The target was a bacterial antibiotic biosynthesis monooxygenase, or possibly one domain of it. The site was a mostly helical surface with an adjoining loop and strand, and the binder was an antibody Fv.

Target sequence: MTNVDVVEVTKFETRSGEEELFRRGMEAGLPILVRQEGYISHEFGTDLDQPLTYWLTVHWQTLQHHTEGFQKSADFQAFVANFRPYLTRPASLSHFSPE

Starting design: VH: EVQLVESGGGLVQPGGSLRLSCAASGFTFDDDYMHWVRQAPGKGLEWVASIWVSDLKQYYADSVKGRFTISADTSKNTAYLQMNSLRAEDTAVYYCARQPGYNIYGDYGEKFYWGQGTLVTVSS VL: DIQMTQSPSSLSASVGDRVTITCRASQDIYNFLAWYQQKPGKAPKLLIYSASTLQSGVPSRFSGSRSGTDFTLTISSLQPEDFATYYCQQYFLTPFTLTFGQGTKVEIK

Here is the predicted structure of the unmutated complex.
């Protein structure tokens, strides 16, 4: 068994005038995220260089916990419903394994 | 082309049971909600039940909890509604509907797709 | 449960008229609202989803808008084929319920 920590890095771009709605939506959705099987930790924050831009990083026990477990669940639908209306474009998603 | 075909409706006595089927074509069940919505004669639309196909989580209207069961079989690309302990007020045309899930990482469709309906009549 | 209050219950209008139908949600549902057209003996047909997004193949005379918990369907110039009953539907996931407005029957004078 490998104990590889997998990091999800997700970037969100919001519509001007809807930043507070997006932040509140994410905050309302995070309790769903933290209960997921394989979840370890997260950070959510504002991009300091680009306006209207936010980042979510999530540590998962395995890639499959995120991509096969959470993303395929009804919980993911409930999670994204809280903030999806405020996105101007598809969220960027990457995963990496810490060295 | 997405198509949904309901079947299994008919006449049944109060207290009886029926199983409705919703056969899907033009897509394969994946990240989708499947819904059952009914319409009593001369009345509006009433949500009955939903299922998230990927993890089979079920949702029910209060009026049918404990009597109806929604299910899905991905190998047959078909959703079902098992209706038990039927009452006269369950008389309606029953529609199935597909609602694709949200995909925030690419283009998404929040498009609802409806079947033609199947009539269920509950009377003595 | 999320209640949708739709008005009017019916209206009569002439070809070419501007028709407005409204729904009010009992709580914030963001833009998770759809509008349907239903003709007798037929399944509902999706017109608008996400409050204001026009479904492919639906004529541009149909439009939707949102102001807070108030939602509006507008037919800019009523046509003979628009005689139907119209429903709003919320599909917000918390609480998970799908709730329809009572319907608005549009009759051509």

Binder residues are marked VH or VL, all others belong to the target, and numbering is sequential along each chain. At the start, the first two VH loops covered Lys72 through Gln77, the third reached across Val80 and Arg84 to Ala91, and VL lay against Ala81, Pro85 and their neighbours. All structures and binding effects here were computed, and only experiments could confirm them.

## Design 1: VH 55 and VL 32

With VH Asp55 to Trp and VL Phe32 to Ser in place, predicted binding was far weaker than for the starting design. The aspartate had touched Ser73 and hydrogen bonded to the Ala74 backbone, while the phenylalanine had rested on Ala81, Arg84 and Pro85. The variant could not be placed reliably, so crowding by tryptophan and loss of the VL ring were only possible explanations. Neither change was kept.

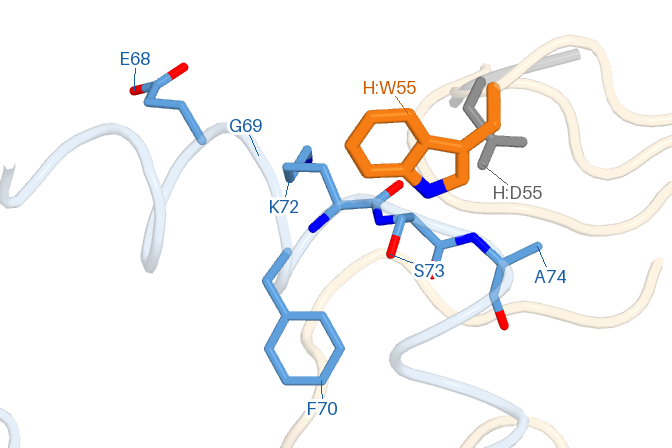
VH Asp55 to Trp, overlaid on the earlier pose, with the old side chain gray, the new one orange and target residues including Lys72, Ser73 and Ala74 blue. The close-ups each come from a single predicted structure, whose polar contacts are dashed; the text goes by what most predictions agree on, which may be fewer bonds.

## Design 2: VL 32

Introducing VL Phe32 to Tyr increased predicted affinity over the starting design. The ring stayed on Ala81 and Pro85, left Arg84, and gained a hydrogen bond to the Ala81 backbone. Tyrosine probably suited this spot because it added a polar group while preserving aromatic packing. Elsewhere, VH Tyr105 formed a hydrogen bond to Gln71. The change was carried forward.

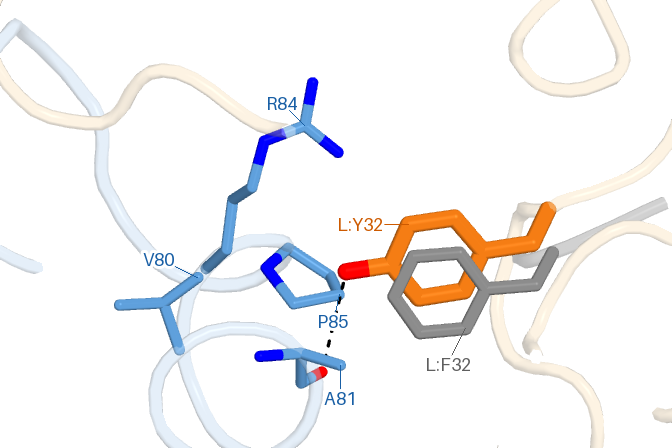
VL Phe32 to Tyr beside Val80, Ala81, Arg84 and Pro85.

## Design 3: VH 33 and 59

With VH Tyr33 to Leu and VH Tyr59 to Trp, affinity was expected to fall far below that of the best design so far. VH Tyr33 had leaned on Gln77, whereas VH Tyr59 had only grazed Ala74. No dependable model of the new complex emerged, leaving the cause unresolved, and both tyrosines stayed.

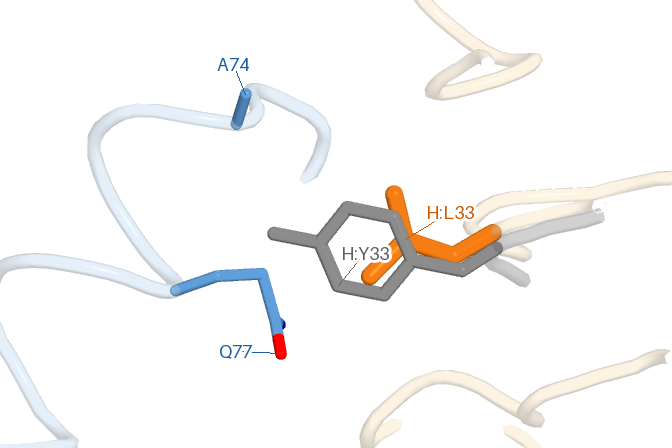
VH Tyr33 to Leu, overlaid on the earlier pose near Ala74 and Gln77.

## Design 4: VH 55 and 59

When the binder carried VH Asp55 to Gly and VH Tyr59 to Lys, its predicted affinity fell sharply. Glycine left no side chain to take over the aspartate's contacts with Ser73 and Ala74, and lysine put a positive charge at the edge of the site. Either could have mattered, but the binding geometry was too uncertain to tell. The pair was dropped.

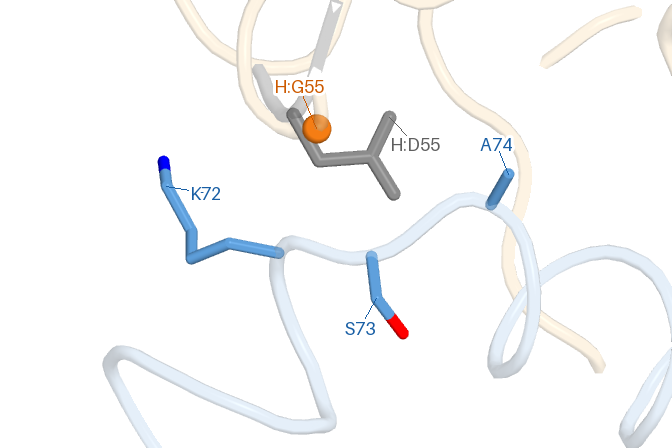
VH Asp55 to Gly, overlaid on the earlier pose near Lys72, Ser73 and Ala74.

## Design 5: VH 52 and 102

Next came VH Trp52 to Phe and VH Tyr102 to Ile. Relative to the best design so far, computed affinity was raised. Phenylalanine still covered Ser73, Ala74 and Gln77, though it lacked tryptophan's hydrogen bond to the Lys72 backbone. Isoleucine stopped packing against Gln77 but kept the main-chain hydrogen bond to it, along with contacts to Val80, Ala81 and Arg84.

VH Asp55 also settled against Ala74, while VH Asp31 lost its packing against Lys72. Smaller hydrophobic side chains may have fitted the helix better, but neither change was tested alone. Both were kept.

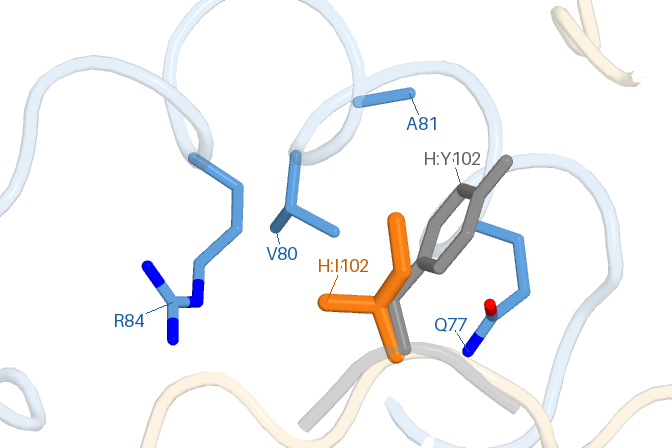
VH Tyr102 to Ile among Gln77, Val80, Ala81 and Arg84.

## Design 6: VH 102 and 105

With VH Ile102 to Asp and VH Tyr105 to Lys in place, modelled binding was weaker than for the best design so far. Aspartate made a salt bridge to Arg84 but gave up Val80 and Ala81. Lysine touched only target Leu93, losing tyrosine's contacts with Phe76 and Ala91 and its hydrogen bond to Gln71. The new charge pair apparently did not repay these losses, and the changes were discarded.

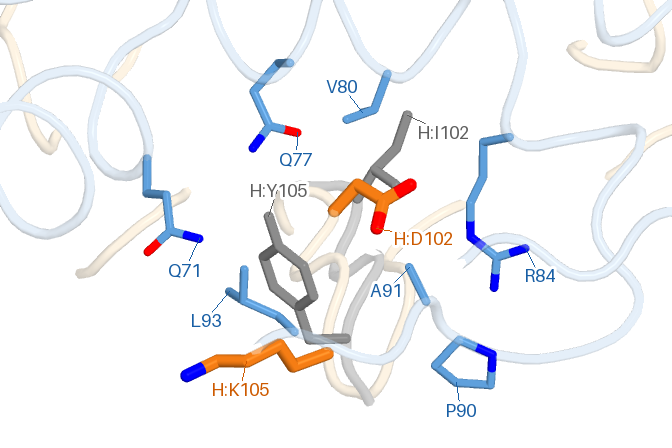
VH Ile102 to Asp and VH Tyr105 to Lys, with target Gln71, Val80, Arg84, Ala91 and Leu93.

## Design 7: VL 32 and 93

Introducing VL Tyr32 to Ser and VL Leu93 to Pro left predicted affinity about the same. Serine held none of tyrosine's contacts with Ala81 and Pro85, and proline retained Ala78 and Ala81 but not Gln77. The contacts did not explain why these losses cost so little. Neither change was adopted.

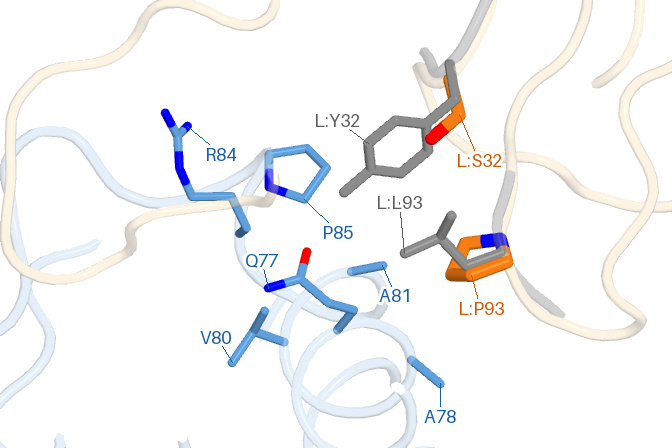
VL Leu93 to Pro and VL Tyr32 to Ser near Gln77, Ala78, Ala81 and Pro85.

## Design 8: VH 102 and VL 94

Given VH Ile102 to Thr and VL Thr94 to Val, affinity was expected to stay put. Threonine, branched like isoleucine, preserved the main-chain bond to Gln77 and the packing against Val80 and Arg84, but lost Ala81. Valine firmed up a marginal contact with Ala78, and VH Asp31 again lay against Lys72. Gains and losses may have cancelled, and the best design so far stood.

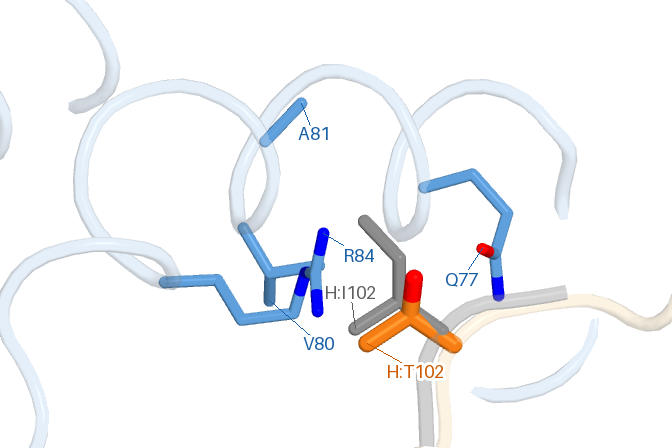
VH Ile102 to Thr beside Gln77, Val80, Ala81 and Arg84.

## Design 9: VL 93

Once the binder carried VL Leu93 to Glu, its computed affinity fell steeply. Leucine had sat against Gln77, Ala78 and Ala81, whereas glutamate found no lasting partner, and the bond from VH Tyr105 to Gln71 also disappeared. The alanine methyl groups probably offered a carboxylate nothing in exchange for the water it would have to shed. Leucine stayed.

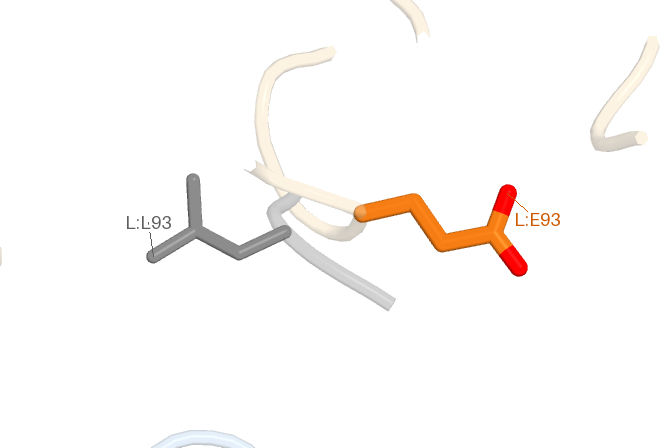
VL Leu93 to Glu, with the old binder overlaid on the new pose and no target residue close enough to draw.

## Design 10: VH 33 and 59

This design paired VH Tyr33 to His with VH Tyr59 to Lys. Relative to the best design so far, predicted affinity was greatly lowered. Histidine still met Gln77, but lysine lost the faint contact with Ala74. VH Ser54, VH Asp55 and VL Leu93 also lost packing against Lys72, Ala74 and Gln77, respectively, suggesting a wider loosening. Both changes were dropped.

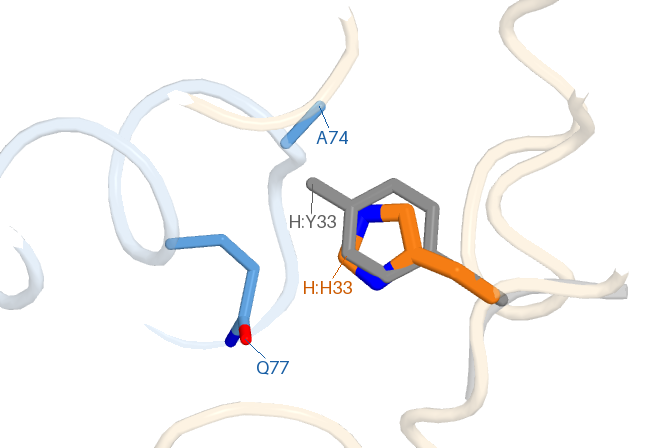
VH Tyr33 to His beside Ala74 and Gln77.

## Design 11: VH 54 and 102

With VH Ser54 to Gln and VH Ile102 to Val in place, predicted binding was much weaker than for the best design so far. Glutamine touched Lys72 as serine had, but VH Asp30 and VH Asp31 lost their salt bridges to that lysine, perhaps disturbed by the longer side chain. Valine kept Gln77, Val80 and Arg84, yet both it and VL Leu93 lost Ala81. The two effects could not be separated, and neither change was kept.

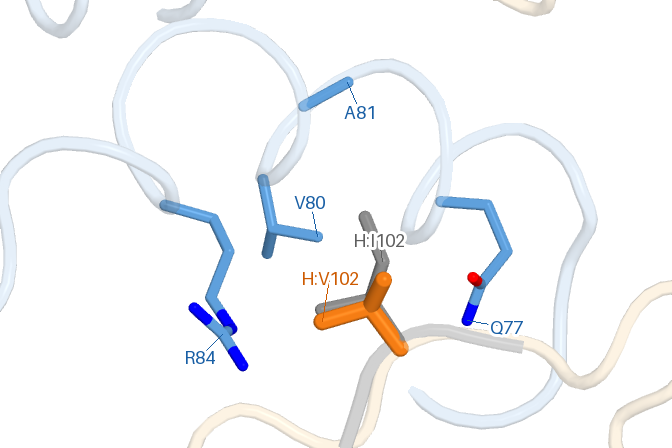
VH Ile102 to Val among Gln77, Val80, Ala81 and Arg84.

## Design 12: VH 33 and 110

Introducing VH Tyr33 to Trp and VH Glu110 to Asp increased predicted affinity. The larger ring reached Ala74 as well as Gln77. VH Tyr59 closed onto Ala74 and VL Phe96 onto Ala74 and Ala78, although VH Asp55 lost packing against Ala74 and VL Leu93 against Ala81.

VH Glu110 had paired with Arg84 at the start but no longer held the target, and neither did aspartate. Fuller aromatic cover of the alanines was therefore a plausible explanation, though tryptophan was never tested alone. Both changes were carried forward.

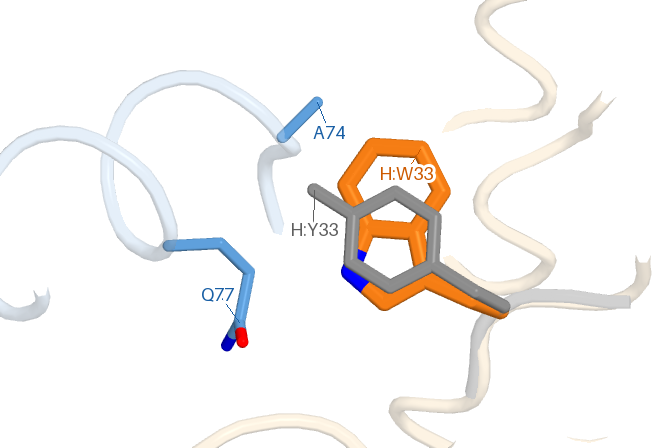
VH Tyr33 to Trp beside Ala74 and Gln77.

## Design 13: VH 54 and 106

With VH Ser54 to Gly and VH Gly106 to Lys, affinity was expected to remain about level. Glycine largely withdrew from Lys72 and the VH Asp31 salt bridge broke, perhaps offset by a new hydrogen bond between the backbones of VH Asp55 and Lys72. VH position 106 merely brushed Pro90 before and after. The changes were set aside.

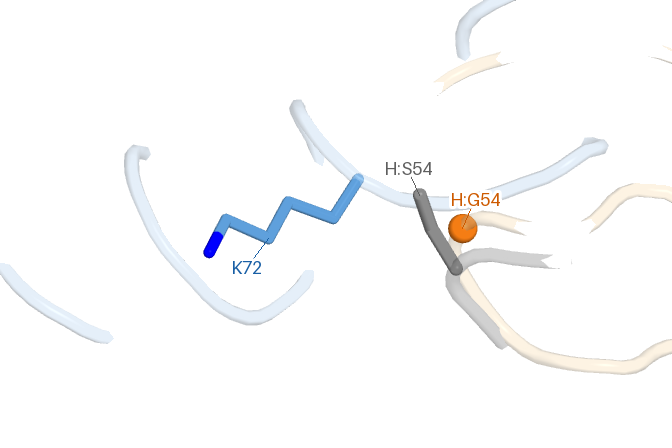
VH Ser54 to Gly next to Lys72.

## Design 14: VL 93

When the binder carried VL Leu93 to Ile, its modelled affinity held steady. Isoleucine kept Gln77 and Ala78 and added Ala81, while VH Tyr59 slipped off Ala74. A hydrophobic side chain of the same size seemed to serve equally well, and leucine was retained.

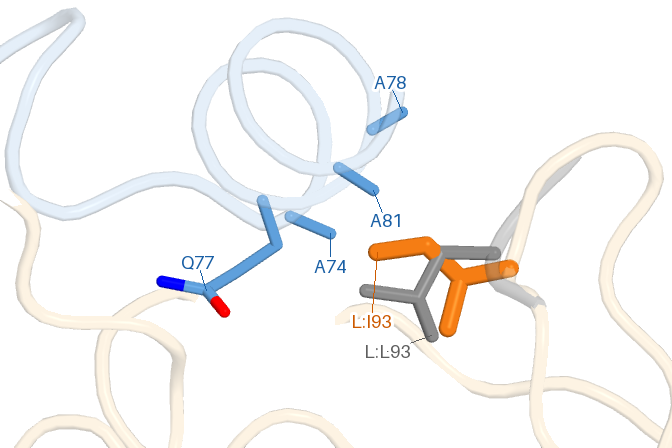
VL Leu93 to Ile near Ala74, Gln77, Ala78 and Ala81.

## Design 15: VL 30

Here the change was VL Tyr30 to Asn. Relative to the best design so far, predicted affinity was neither raised nor lowered. Tyrosine had hydrogen bonded to Asn82 and rested on it and Tyr86. Asparagine instead bonded to Tyr86 and touched Pro85, while VH Ile104 gained packing against Ala91. This looked like an even exchange, and it was not adopted.

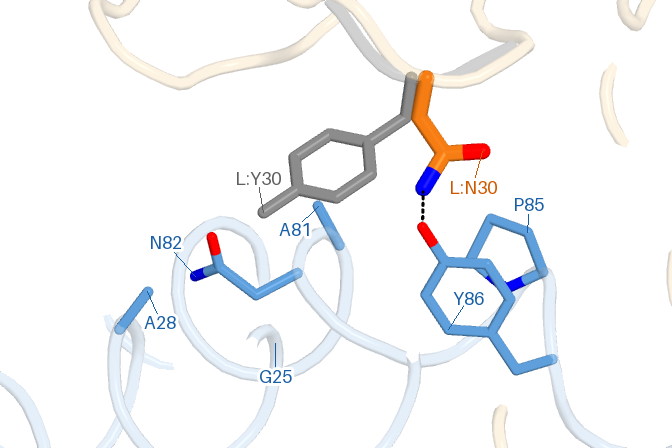
VL Tyr30 to Asn near Ala81, Asn82, Pro85 and Tyr86.

## The final design

Design 12 was the best overall, with predicted binding far stronger than at the start. It carried VH Tyr33 to Trp, VH Trp52 to Phe, VH Tyr102 to Ile, VH Glu110 to Asp and VL Phe32 to Tyr.

Final sequence: VH: EVQLVESGGGLVQPGGSLRLSCAASGFTFDDDWMHWVRQAPGKGLEWVASIFVSDLKQYYADSVKGRFTISADTSKNTAYLQMNSLRAEDTAVYYCARQPGINIYGDYGDKFYWGQGTLVTVSS VL: DIQMTQSPSSLSASVGDRVTITCRASQDIYNYLAWYQQKPGKAPKLLIYSASTLQSGVPSRFSGSRSGTDFTLTISSLQPEDFATYYCQQYFLTPFTLTFGQGTKVEIK

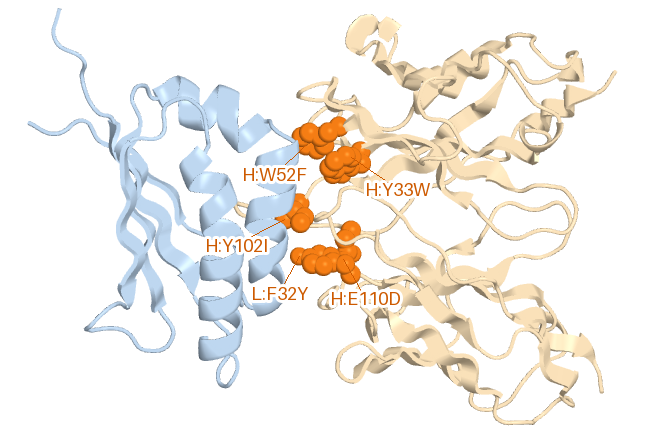
The final complex, with the target pale blue, the binder pale orange and side chains that differ from the start as orange spheres.

## What the target wanted

The predictions favored hydrophobic cover along the alanine-rich helix: aromatic rings at VH 33 and 52 over Ala74 and Gln77, isoleucine at VH 102 over Val80 and Ala81, and leucine or isoleucine at VL 93. Tyrosine was preferred to phenylalanine at VL 32, although serine was tolerated in one pairing, and VL 30 accepted tyrosine or asparagine. On one flank, VH Asp30 and VH Asp31 paired with Lys72, and VH Asp55 bonded to the Ala74 backbone. On another, VH Ile104 and VH Tyr105 covered Phe76 and reached Ala91.

The clearest thing to avoid was glutamate at VL 93. The other warnings came only from paired changes, in which the predictions disfavored replacing VH Asp55, leucine or histidine at VH 33, lysine or tryptophan at VH 59, glutamine at VH 54 with valine at VH 102, and charged residues at VH 102 and 105.